A binder for this site on a bacterial DUF3310 domain-containing protein faced a problem of mixed chemistry. Aliphatic and aromatic side chains lay among an aspartate, a glutamine and several basic residues, so covering the nonpolar surface also meant taking water away from polar groups. All structures and binding effects described here were computed, and none was measured.

The target sequence was: MKRDSKKIHSVPKDFPVTAHLSAVAGAQPKMGLIEEDGKFYAPGTSPSEVIAAFGICDDLASQMVPYCQRKLALFNGDKEATLKAALKGLLAKGWCTDEQCFWIMHRVVDELKWSVDERNWRF

The starting design, a 69-residue minibinder, was: MIIDENEPMTRANVAYMMEVIDDFKGLAESPESKKVDNAIFEAYKAGDYEKAAELLKEEYRRLKALEAQ

Computed backbone of the complex, before any changes:
């Protein structure tokens, strides 16, 4: 098992960390806190959970960059329409929380250096 | 051809799955395709990128055959 809680400081401060209090599938009762290295965390906030979630979202963002570049032509150069469609597709997959999907798409905008109005693609 | 068997495994999880939706539209939105999507993501989370890529290639071939009908 590859667990490294000492990598938590390499997770960007803007990466969303949210307890899974109301998002747990099946509406199950709250479990207890998660214990890690002698400390207790709300579910979804432990260092190992945050590091794993960041790794997934970071990799997805890196793949969404070239994806959005390829799709730009399909939207006749409309960057905001391209981002909106990509965000909609990513949300529909259900792989990540909504806040993680937003973080991914902001990362895509930053890496592509696209000059866009967030209110025209983020919904 | 959108799927390239020589591409990195992580691209098979996101770029190709989004491409499959784009290329096959309603055919890729079936319950069967959603089951495959979930299986691909679970393999990806487990770090089994070879399995994730194989599942995606199989789904792409299946959808391509359906489109030809």
């Amino acid at each position: 098992m590859k667990r490294d809680s000492k990598k938590i400081h390499s997770v960007p401060k803007d990466f969303p960390v949210t307890a899974h209090l109301s998002a747990v599938a099946g509406a199950q009762p709250k479990m207890g806190l998660i214990e890690e290295d002698g400390k207790f965390y709300a579910p979804g906030t432990s260092p190992s959970e945050v590091i794993a979630a960041f790794g997934i979202c970071d990799d997805l963002a890196s793949q969404m960059v070239p994806y959005c570049q390829r799709k730009l032509a399909l939207f006749n150069g409309d960057k905001e329409a391209t981002l909106k469609a990509a965000l909609k597709g990513l949300l529909a997959k259900g792989w990540c929380t909504d806040e993680q999907c937003f973080w991914i798409m902001h990362r895509v905008v930053d890496e592509l250096k696209w000059s866009v109005d967030e209110r025209n693609w983020r919904f | 051809m959108i799927i390239d068997e020589n591409e990195p495994m992580t691209r098979a999880n996101v770029a190709y799955m989004m491409e499959v939706i784009d290329d096959f539209k309603g055919l890729a939105e079936s319950p069967e395709s959603k089951k495959v999507d979930n299986a691909i993501f679970e393999a990806y989370k487990a770090g089994d990128y070879e399995k994730a890529a194989e599942l995606l290639k199989e789904e792409y071939r299946r959808l391509k055959a359906l489109e030809a009908q």

The binder's first helix lay along target residues Q63, M64 and Y67 and reached R70 and K71. Its second helix met the target's I56 and D59, and both helices touched L60, K93 and W95. At each step, a script made changes to the best design so far, called the reference.

The first step made F41L and K45R in the second helix. F41 had rested against the target's I56 and W95, and K45 against I56. Per the model, binding moved downward, and the starting design remained the reference. The variant could not be placed reliably on the target. Leucine may have filled less of the space occupied by the ring, but its effect could not be separated from that of arginine.

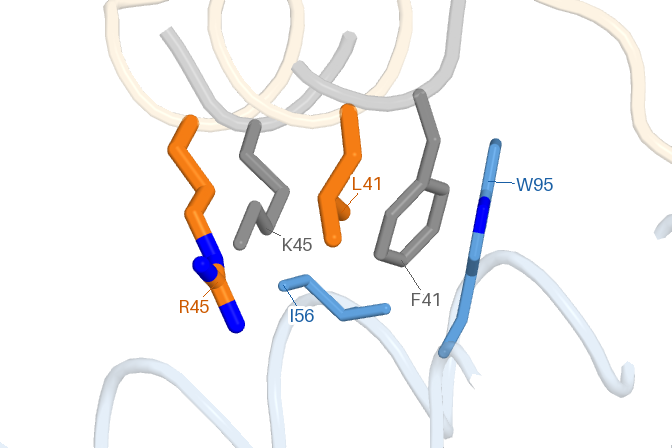
F41L and K45R beside target I56 and W95, with old side chains in gray, new ones in orange and target residues in blue. These views use one predicted model apiece and draw its polar contacts as dashes; the text counts only contacts that most of the models share.

Next came M9F and E19D. M9, in a loop, had no lasting contact, while E19, in the first helix, formed salt bridges with the target's R70 and K71. This form was predicted to grip about as tightly as the reference and was not kept. F9 found no steady partner, and D19 retained both bridges, suggesting that a carboxylate one methylene shorter could still reach the basic pair.

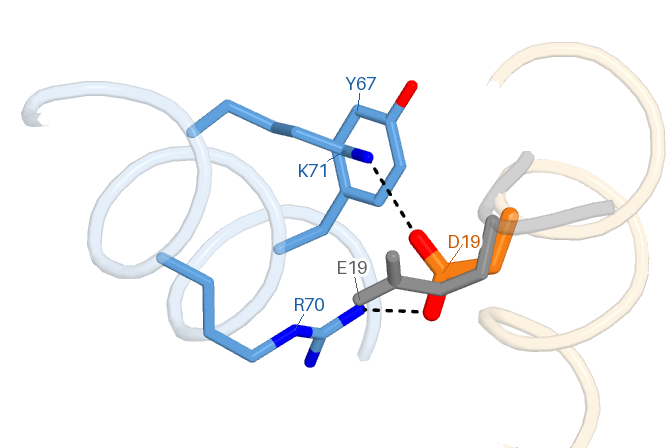
E19D with target Y67, R70 and K71.

The third step combined M18F in the first helix with D37E and K45Y in the second. M18 had touched the target's M64, Y67 and G89, D37 had paired with K93, and K45 had leaned on I56. The predicted interface was better, and this design became the reference with all three changes.

F18 lay among the target's M64, Y67, L90, K93 and W95. E37 kept the salt bridge, while Y45 spread over I56, D59 and L60 and hydrogen-bonded to D59. Elsewhere, binder N38 gained a hydrogen bond to target W95, and binder R11 lost its backbone bond to Q63. The two rings plausibly covered the nonpolar surface more fully than the flexible chains had, although no single change could be credited.

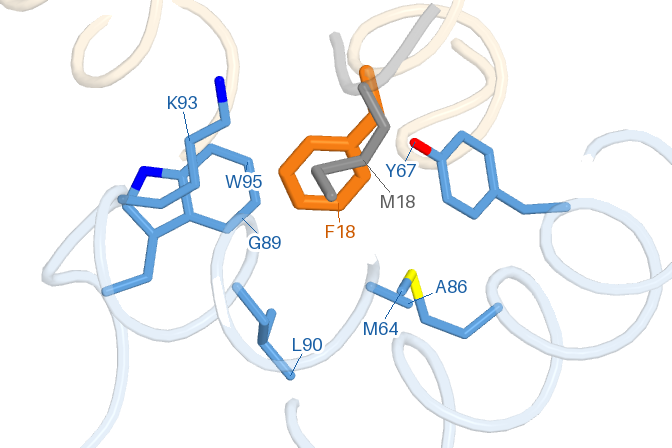
M18F among target M64, Y67, G89, L90, K93 and W95.

A15L and Y45P followed. A15, in the first helix, touched the target's Q63 and made a backbone hydrogen bond to it, while Y45 covered I56, D59 and L60. Modelled binding fell far below that of the reference, and no dependable bound arrangement emerged. Proline lacks both the aromatic ring and a backbone amide hydrogen, so it may have removed contacts and disturbed the helix together.

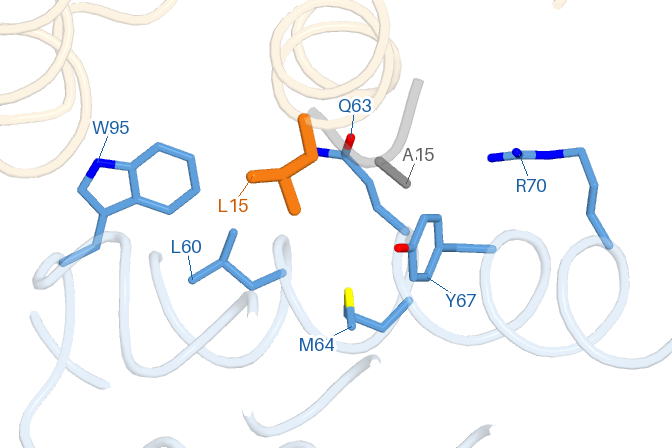
A15L near target L60, Q63, M64 and W95.

The fifth step made E19A, D22E and K34R. E19 had touched the target's Y67 and paired with R70, and D22, a turn further on, had hydrogen-bonded to Y67. K34, in the second helix, only grazed the target's A92. This form was expected to grip far less tightly, and its position on the target was uncertain. Removing one carboxylate and extending its neighbor may have spoiled the polar fit of the first helix.

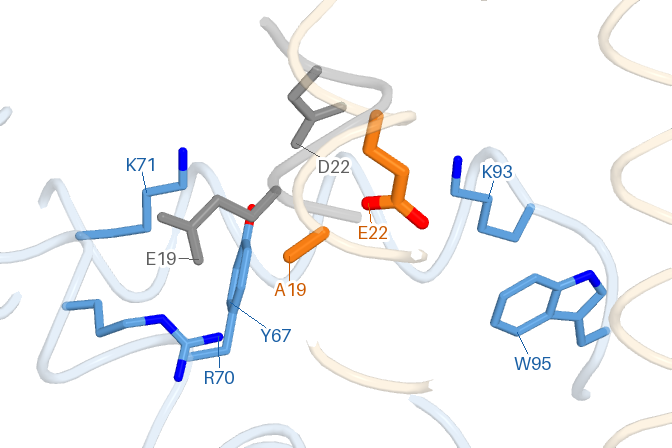
E19A and D22E, laid onto the earlier design's pose, with target Y67, R70 and K71.

D23W and Y45M replaced a first-helix aspartate with no steady partner and the tyrosine over the target's I56, D59 and L60. The computed interface was far worse than the reference's, with no trustworthy geometry to inspect. Methionine offers neither a flat face nor a hydroxyl, so hydrophobicity alone may have been insufficient at binder position 45. The bulky tryptophan could also have contributed.

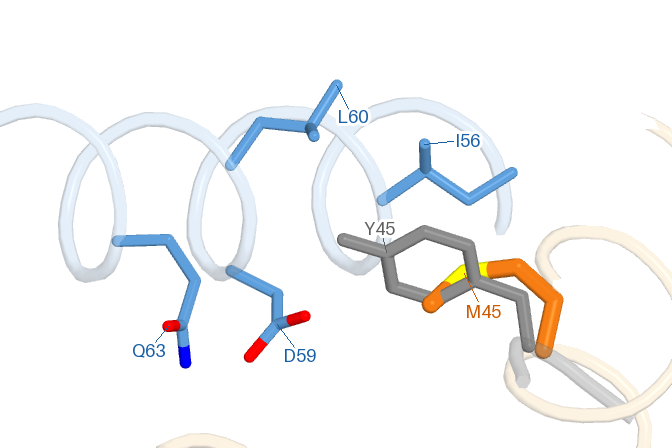
Y45M with target I56, D59, L60 and Q63.

The seventh step paired A15L with E37V, altering the alanine against the target's Q63 and the glutamate bridged to K93. Per the model, binding dropped steeply, and the new contacts could not be established. Valine cannot pair with lysine, and its branching close to the backbone suits helices poorly. Either property could have added to any cost of the larger residue at binder position 15.

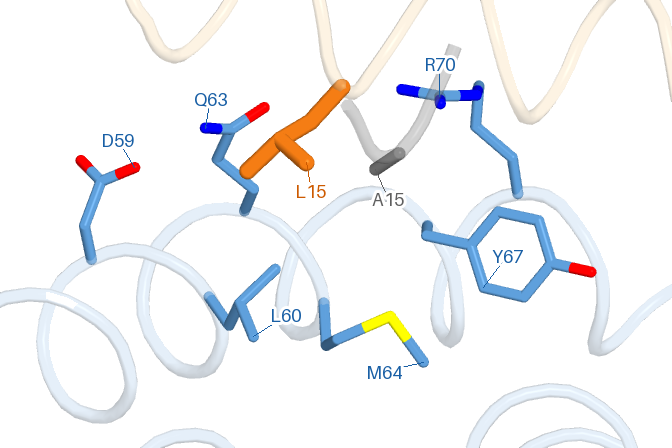
A15L, laid onto the earlier design's pose, with target L60, Q63 and M64.

E37V, N38S and F41Y then altered one face of the second helix. E37 had paired with the target's K93, N38 had hydrogen-bonded to W95, and F41 had lain against I56 and W95. The predicted grip was far weaker, and the binder had no well-defined placement. A lost charge, a shortened polar side chain and a hydroxyl added to a nonpolar contact were all possible causes.

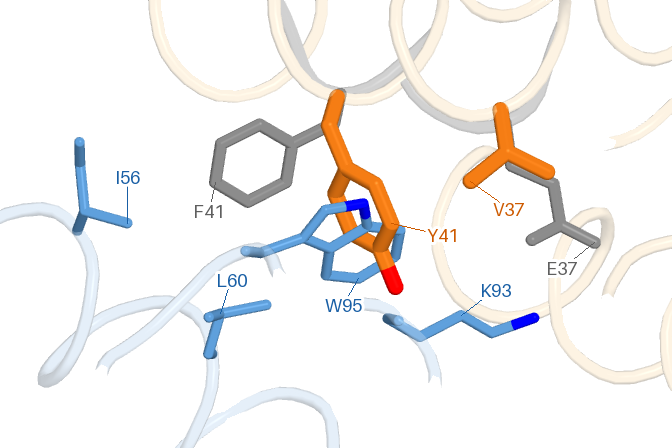
F41Y and E37V, laid onto the earlier design's pose, with target I56, L60, K93 and W95.

The ninth step made D22I and K34G, where D22 had hydrogen-bonded to the target's Y67 and K34 had brushed A92. The modelled interface was far poorer than that of the reference, and no reliable complex was obtained. Isoleucine's side chain cannot accept a hydrogen bond from tyrosine, and glycine tends to loosen a helix, so both recognition and folding may have suffered.

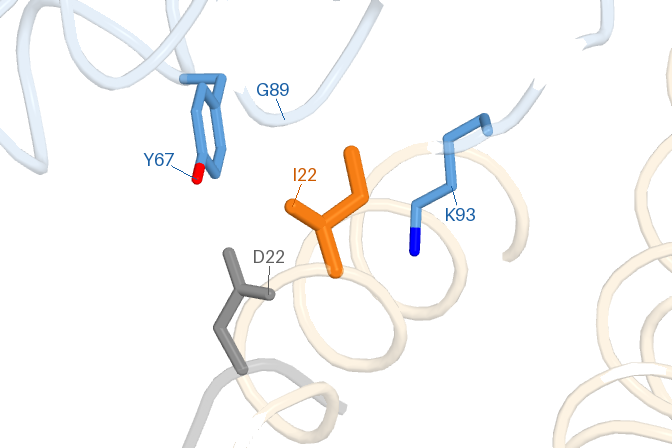
D22I, laid onto the earlier design's pose, with target Y67, G89 and K93.

F18Q, D22H and Y44R came together. F18 had sat among the target's M64, Y67, L90, K93 and W95, and D22 had bonded to Y67. Y44, in the second helix, had hydrogen-bonded to the target's D59 and Q63. Computed binding moved sharply downward, leaving the orientation unresolved. A polar amide in the ring's largely nonpolar surroundings was a plausible liability, though the other changes also replaced hydrogen-bonding partners.

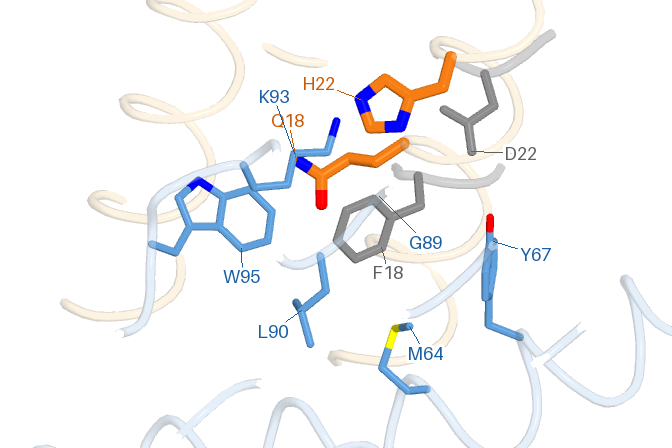
F18Q and D22H, laid onto the earlier design's pose, with target M64, Y67, L90, K93 and W95.

The eleventh step made E19D, S33V and Y45K. E19 had engaged the target's Y67 and R70, and Y45 its I56, D59 and L60. S33, in the second helix, had no regular contact. This form was predicted to hold the target less tightly. D19 bridged to both R70 and K71, but K45 touched only I56. Binder R11 gained bonds to D59 and Q63, while binder V14 lost L60 and N38 lost W95. Since E19D had appeared tolerated earlier, the missing ring was the likelier cause.

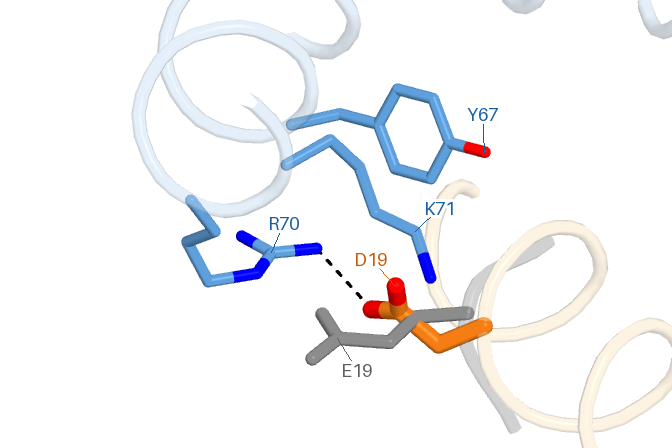
E19D beside target Y67, R70 and K71.

E37G and F41Y changed the partner of the target's K93 and the ring against I56 and W95. The predicted interface was far worse, and its contacts were too uncertain to describe. As in the eighth step, loss of the carboxylate coincided with addition of the hydroxyl, so either could have been responsible, as could the flexibility of glycine.

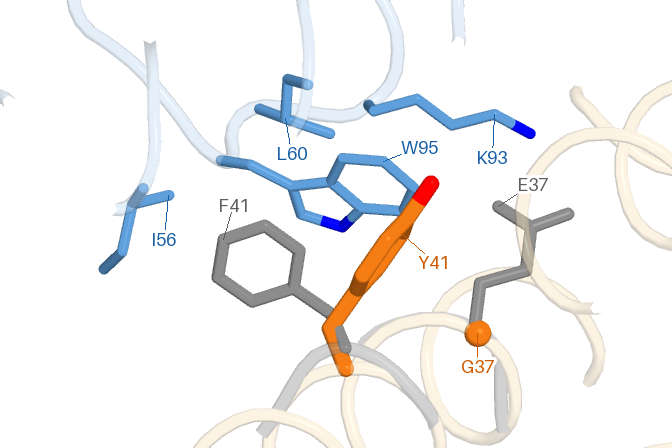
F41Y and E37G, laid onto the earlier design's pose, with target I56, L60, K93 and W95.

The thirteenth step combined A12I, E37L and Y45G. A12, in a loop, had no stable contact, whereas E37 paired with the target's K93 and Y45 covered I56, D59 and L60. In the model, binding declined greatly, and no convincing placement was found. Removing both a salt bridge and a broad ring contact probably left the second helix poorly anchored.

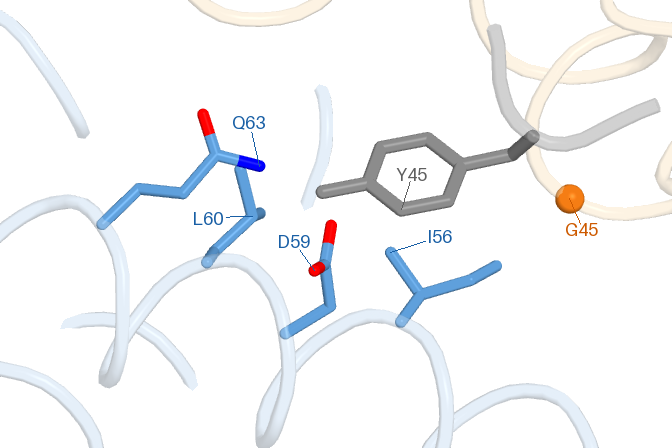
Y45G with target I56, D59, L60 and Q63.

A15L was then joined to Y45K, replacing the alanine at the target's Q63 and the tyrosine over I56, D59 and L60. The expected grip was looser than the reference's. L15 kept the Q63 contacts and also reached L60, M64 and W95, but binder V14 lost L60 and W95, and binder M17 lost W95. K45 touched only I56, and new salt bridges from binder R11 and E19 apparently did not compensate. Leucine seemed to gain contacts at its neighbors' expense. The loss was smaller than in the fourth step, which differed only at position 45, indicating that lysine was better tolerated there than proline.

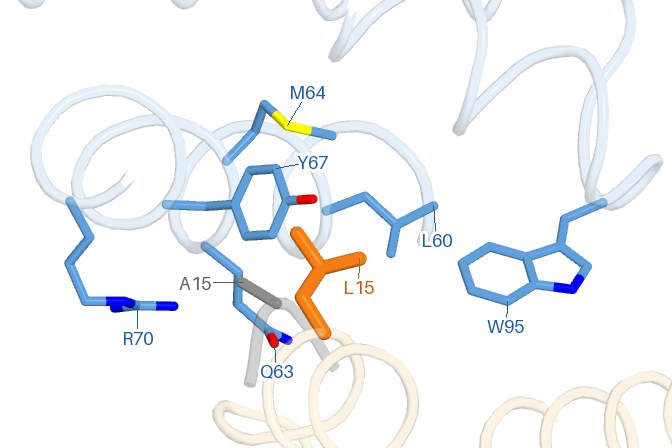
A15L among target L60, Q63, M64 and W95.

The fifteenth step made A15Y, K34H and N38Y, at residues that had respectively touched the target's Q63, skimmed A92 and hydrogen-bonded to W95. The computed interface was worse. Y15 met Q63 without the backbone bond, H34 remained marginal, and Y38 leaned on W95 without a hydrogen bond. Binder R11 and D23 gained salt bridges, but binder V14 lost L60 and W95, and Y44 lost its bond to D59. The larger side chains may have prevented a close fit.

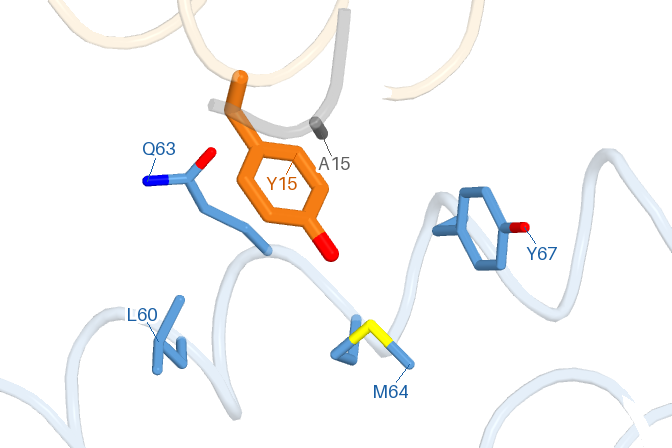
A15Y, with the old binder laid onto the new pose, near target L60, Q63, M64 and Y67.

M17L and E19D both fell in the first helix. M17 had rested on the target's W95, and E19 had touched Y67 and paired with R70. Per the model, binding moved upward, and both changes entered the reference. L17 still met W95, D19 kept Y67 and the R70 bridge, and binder Y44 lost its hydrogen bond to D59. These contacts did not explain the gain, although less flexible side chains might have cost less to order on binding.

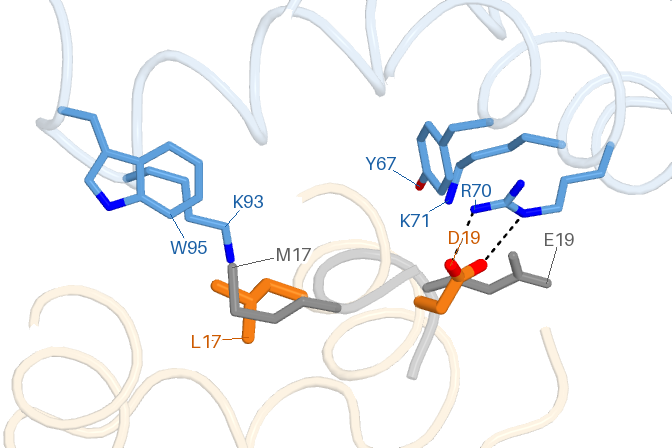
E19D and M17L with target Y67, R70, K71, K93 and W95.

The seventeenth step made I21A and A28P. I21, in the first helix, only grazed the target's K93, and A28, in a loop, had no persistent contact. This form was predicted to grip more tightly and became the reference. A21 remained at the fringe of K93, and P28 had no steady partner, so the contacts again offered no explanation. Proline may have stiffened the loop between the helices, but neither change was tested alone.

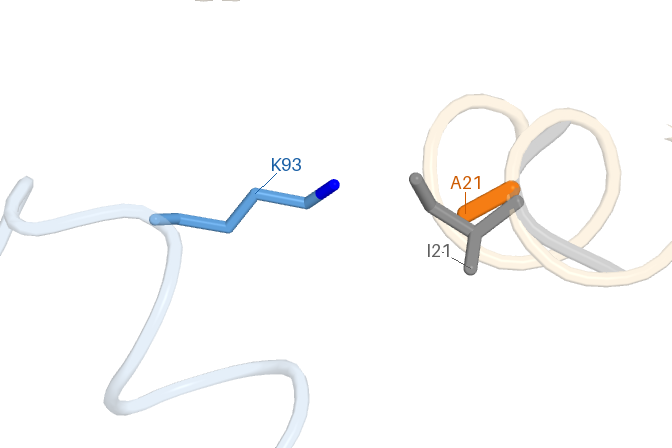
I21A beside target K93.

V14L and Y45F followed. V14, in the first helix, had touched the target's W95, while Y45 now lay against I56 and D59 and hydrogen-bonded to the latter. The modelled interface was about equal to that of the reference, which was retained. L14 traded W95 for a backbone bond to Q63. F45 kept its ring against I56 and D59, and binder Y44 took up a hydrogen bond to D59. This suggested that the ring at position 45 mattered more than its hydroxyl, at least when a neighbor could supply the bond.

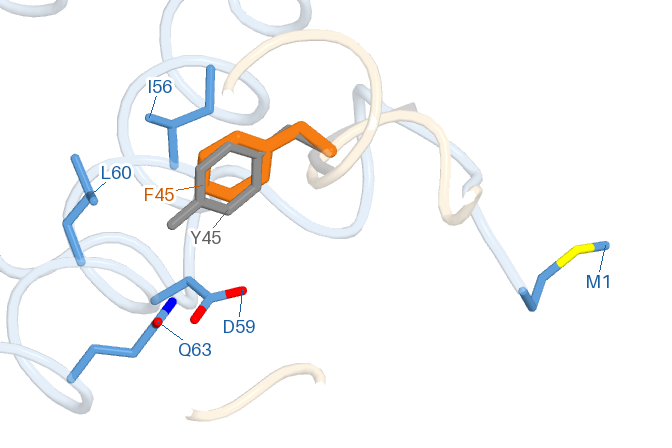
Y45F with target I56, D59, L60 and Q63.

The nineteenth step made R11Q and D22Y. R11, in a loop, had no steady contact in this reference, whereas D22 hydrogen-bonded to the target's Y67 and formed a salt bridge with K71. Predicted binding fell a long way, and no credible bound structure resulted. Replacing the small carboxylate with a large neutral ring was the likelier cause, in keeping with the other variants at binder position 22.

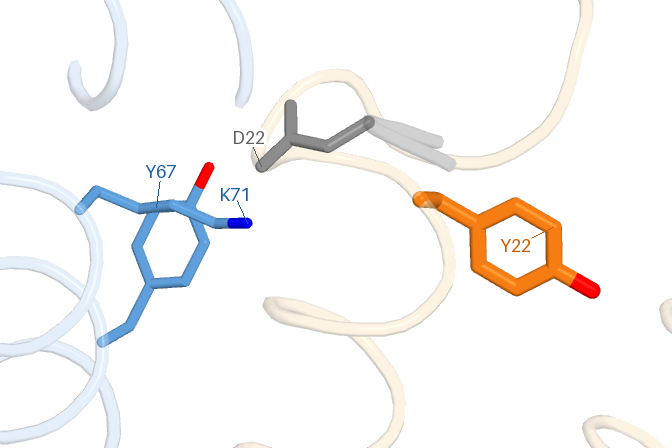
D22Y, laid onto the earlier design's pose, with target Y67 and K71.

The best design was therefore that of the seventeenth step, which was predicted to bind far better than the start. It carried M17L, M18F, E19D, I21A, A28P, D37E and K45Y, and its interface was modelled with confidence.

Its sequence was: MIIDENEPMTRANVAYLFDVADDFKGLPESPESKKVENAIFEAYYAGDYEKAAELLKEEYRRLKALEAQ

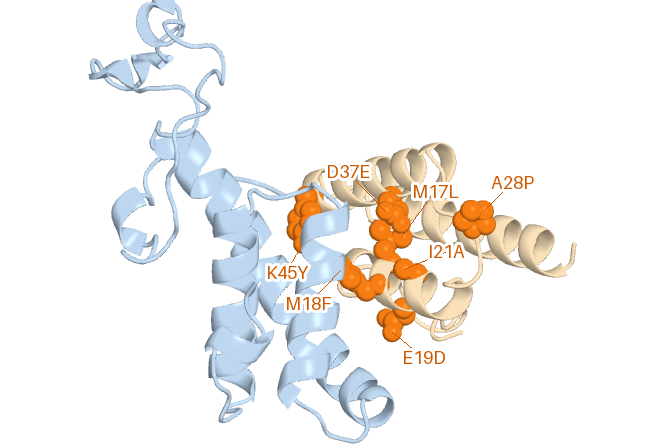
The final complex, with the target in pale blue, the binder in pale orange and side chains that differ from the start as orange spheres.

The predictions favored a binder with aromatic contacts flanked by well-placed acids. Binder F18 sat among the target's M64, Y67, G89, L90, K93 and W95, while binder V14, L17 and F41 gathered around W95 and N38 hydrogen-bonded to it. A ring at position 45, either tyrosine or phenylalanine, covered the target's I56 and D59. A small alanine at 15 and the tyrosine at 44 engaged the target's Q63. The favored acids were aspartate or glutamate at 19 for the target's R70 and K71, aspartate at 22 for Y67 and K71, and a carboxylate at 37 for K93.

The predictions disfavored designs that replaced binder D22, even with glutamate, removed the acid at 37, lost the ring at 45, enlarged A15, made position 18 polar, or replaced N38 or F41. Because every step combined changes, these preferences were best supported where they recurred with different partners, as with the aspartate at 22, the acid at 37 and the aromatic ring at 45.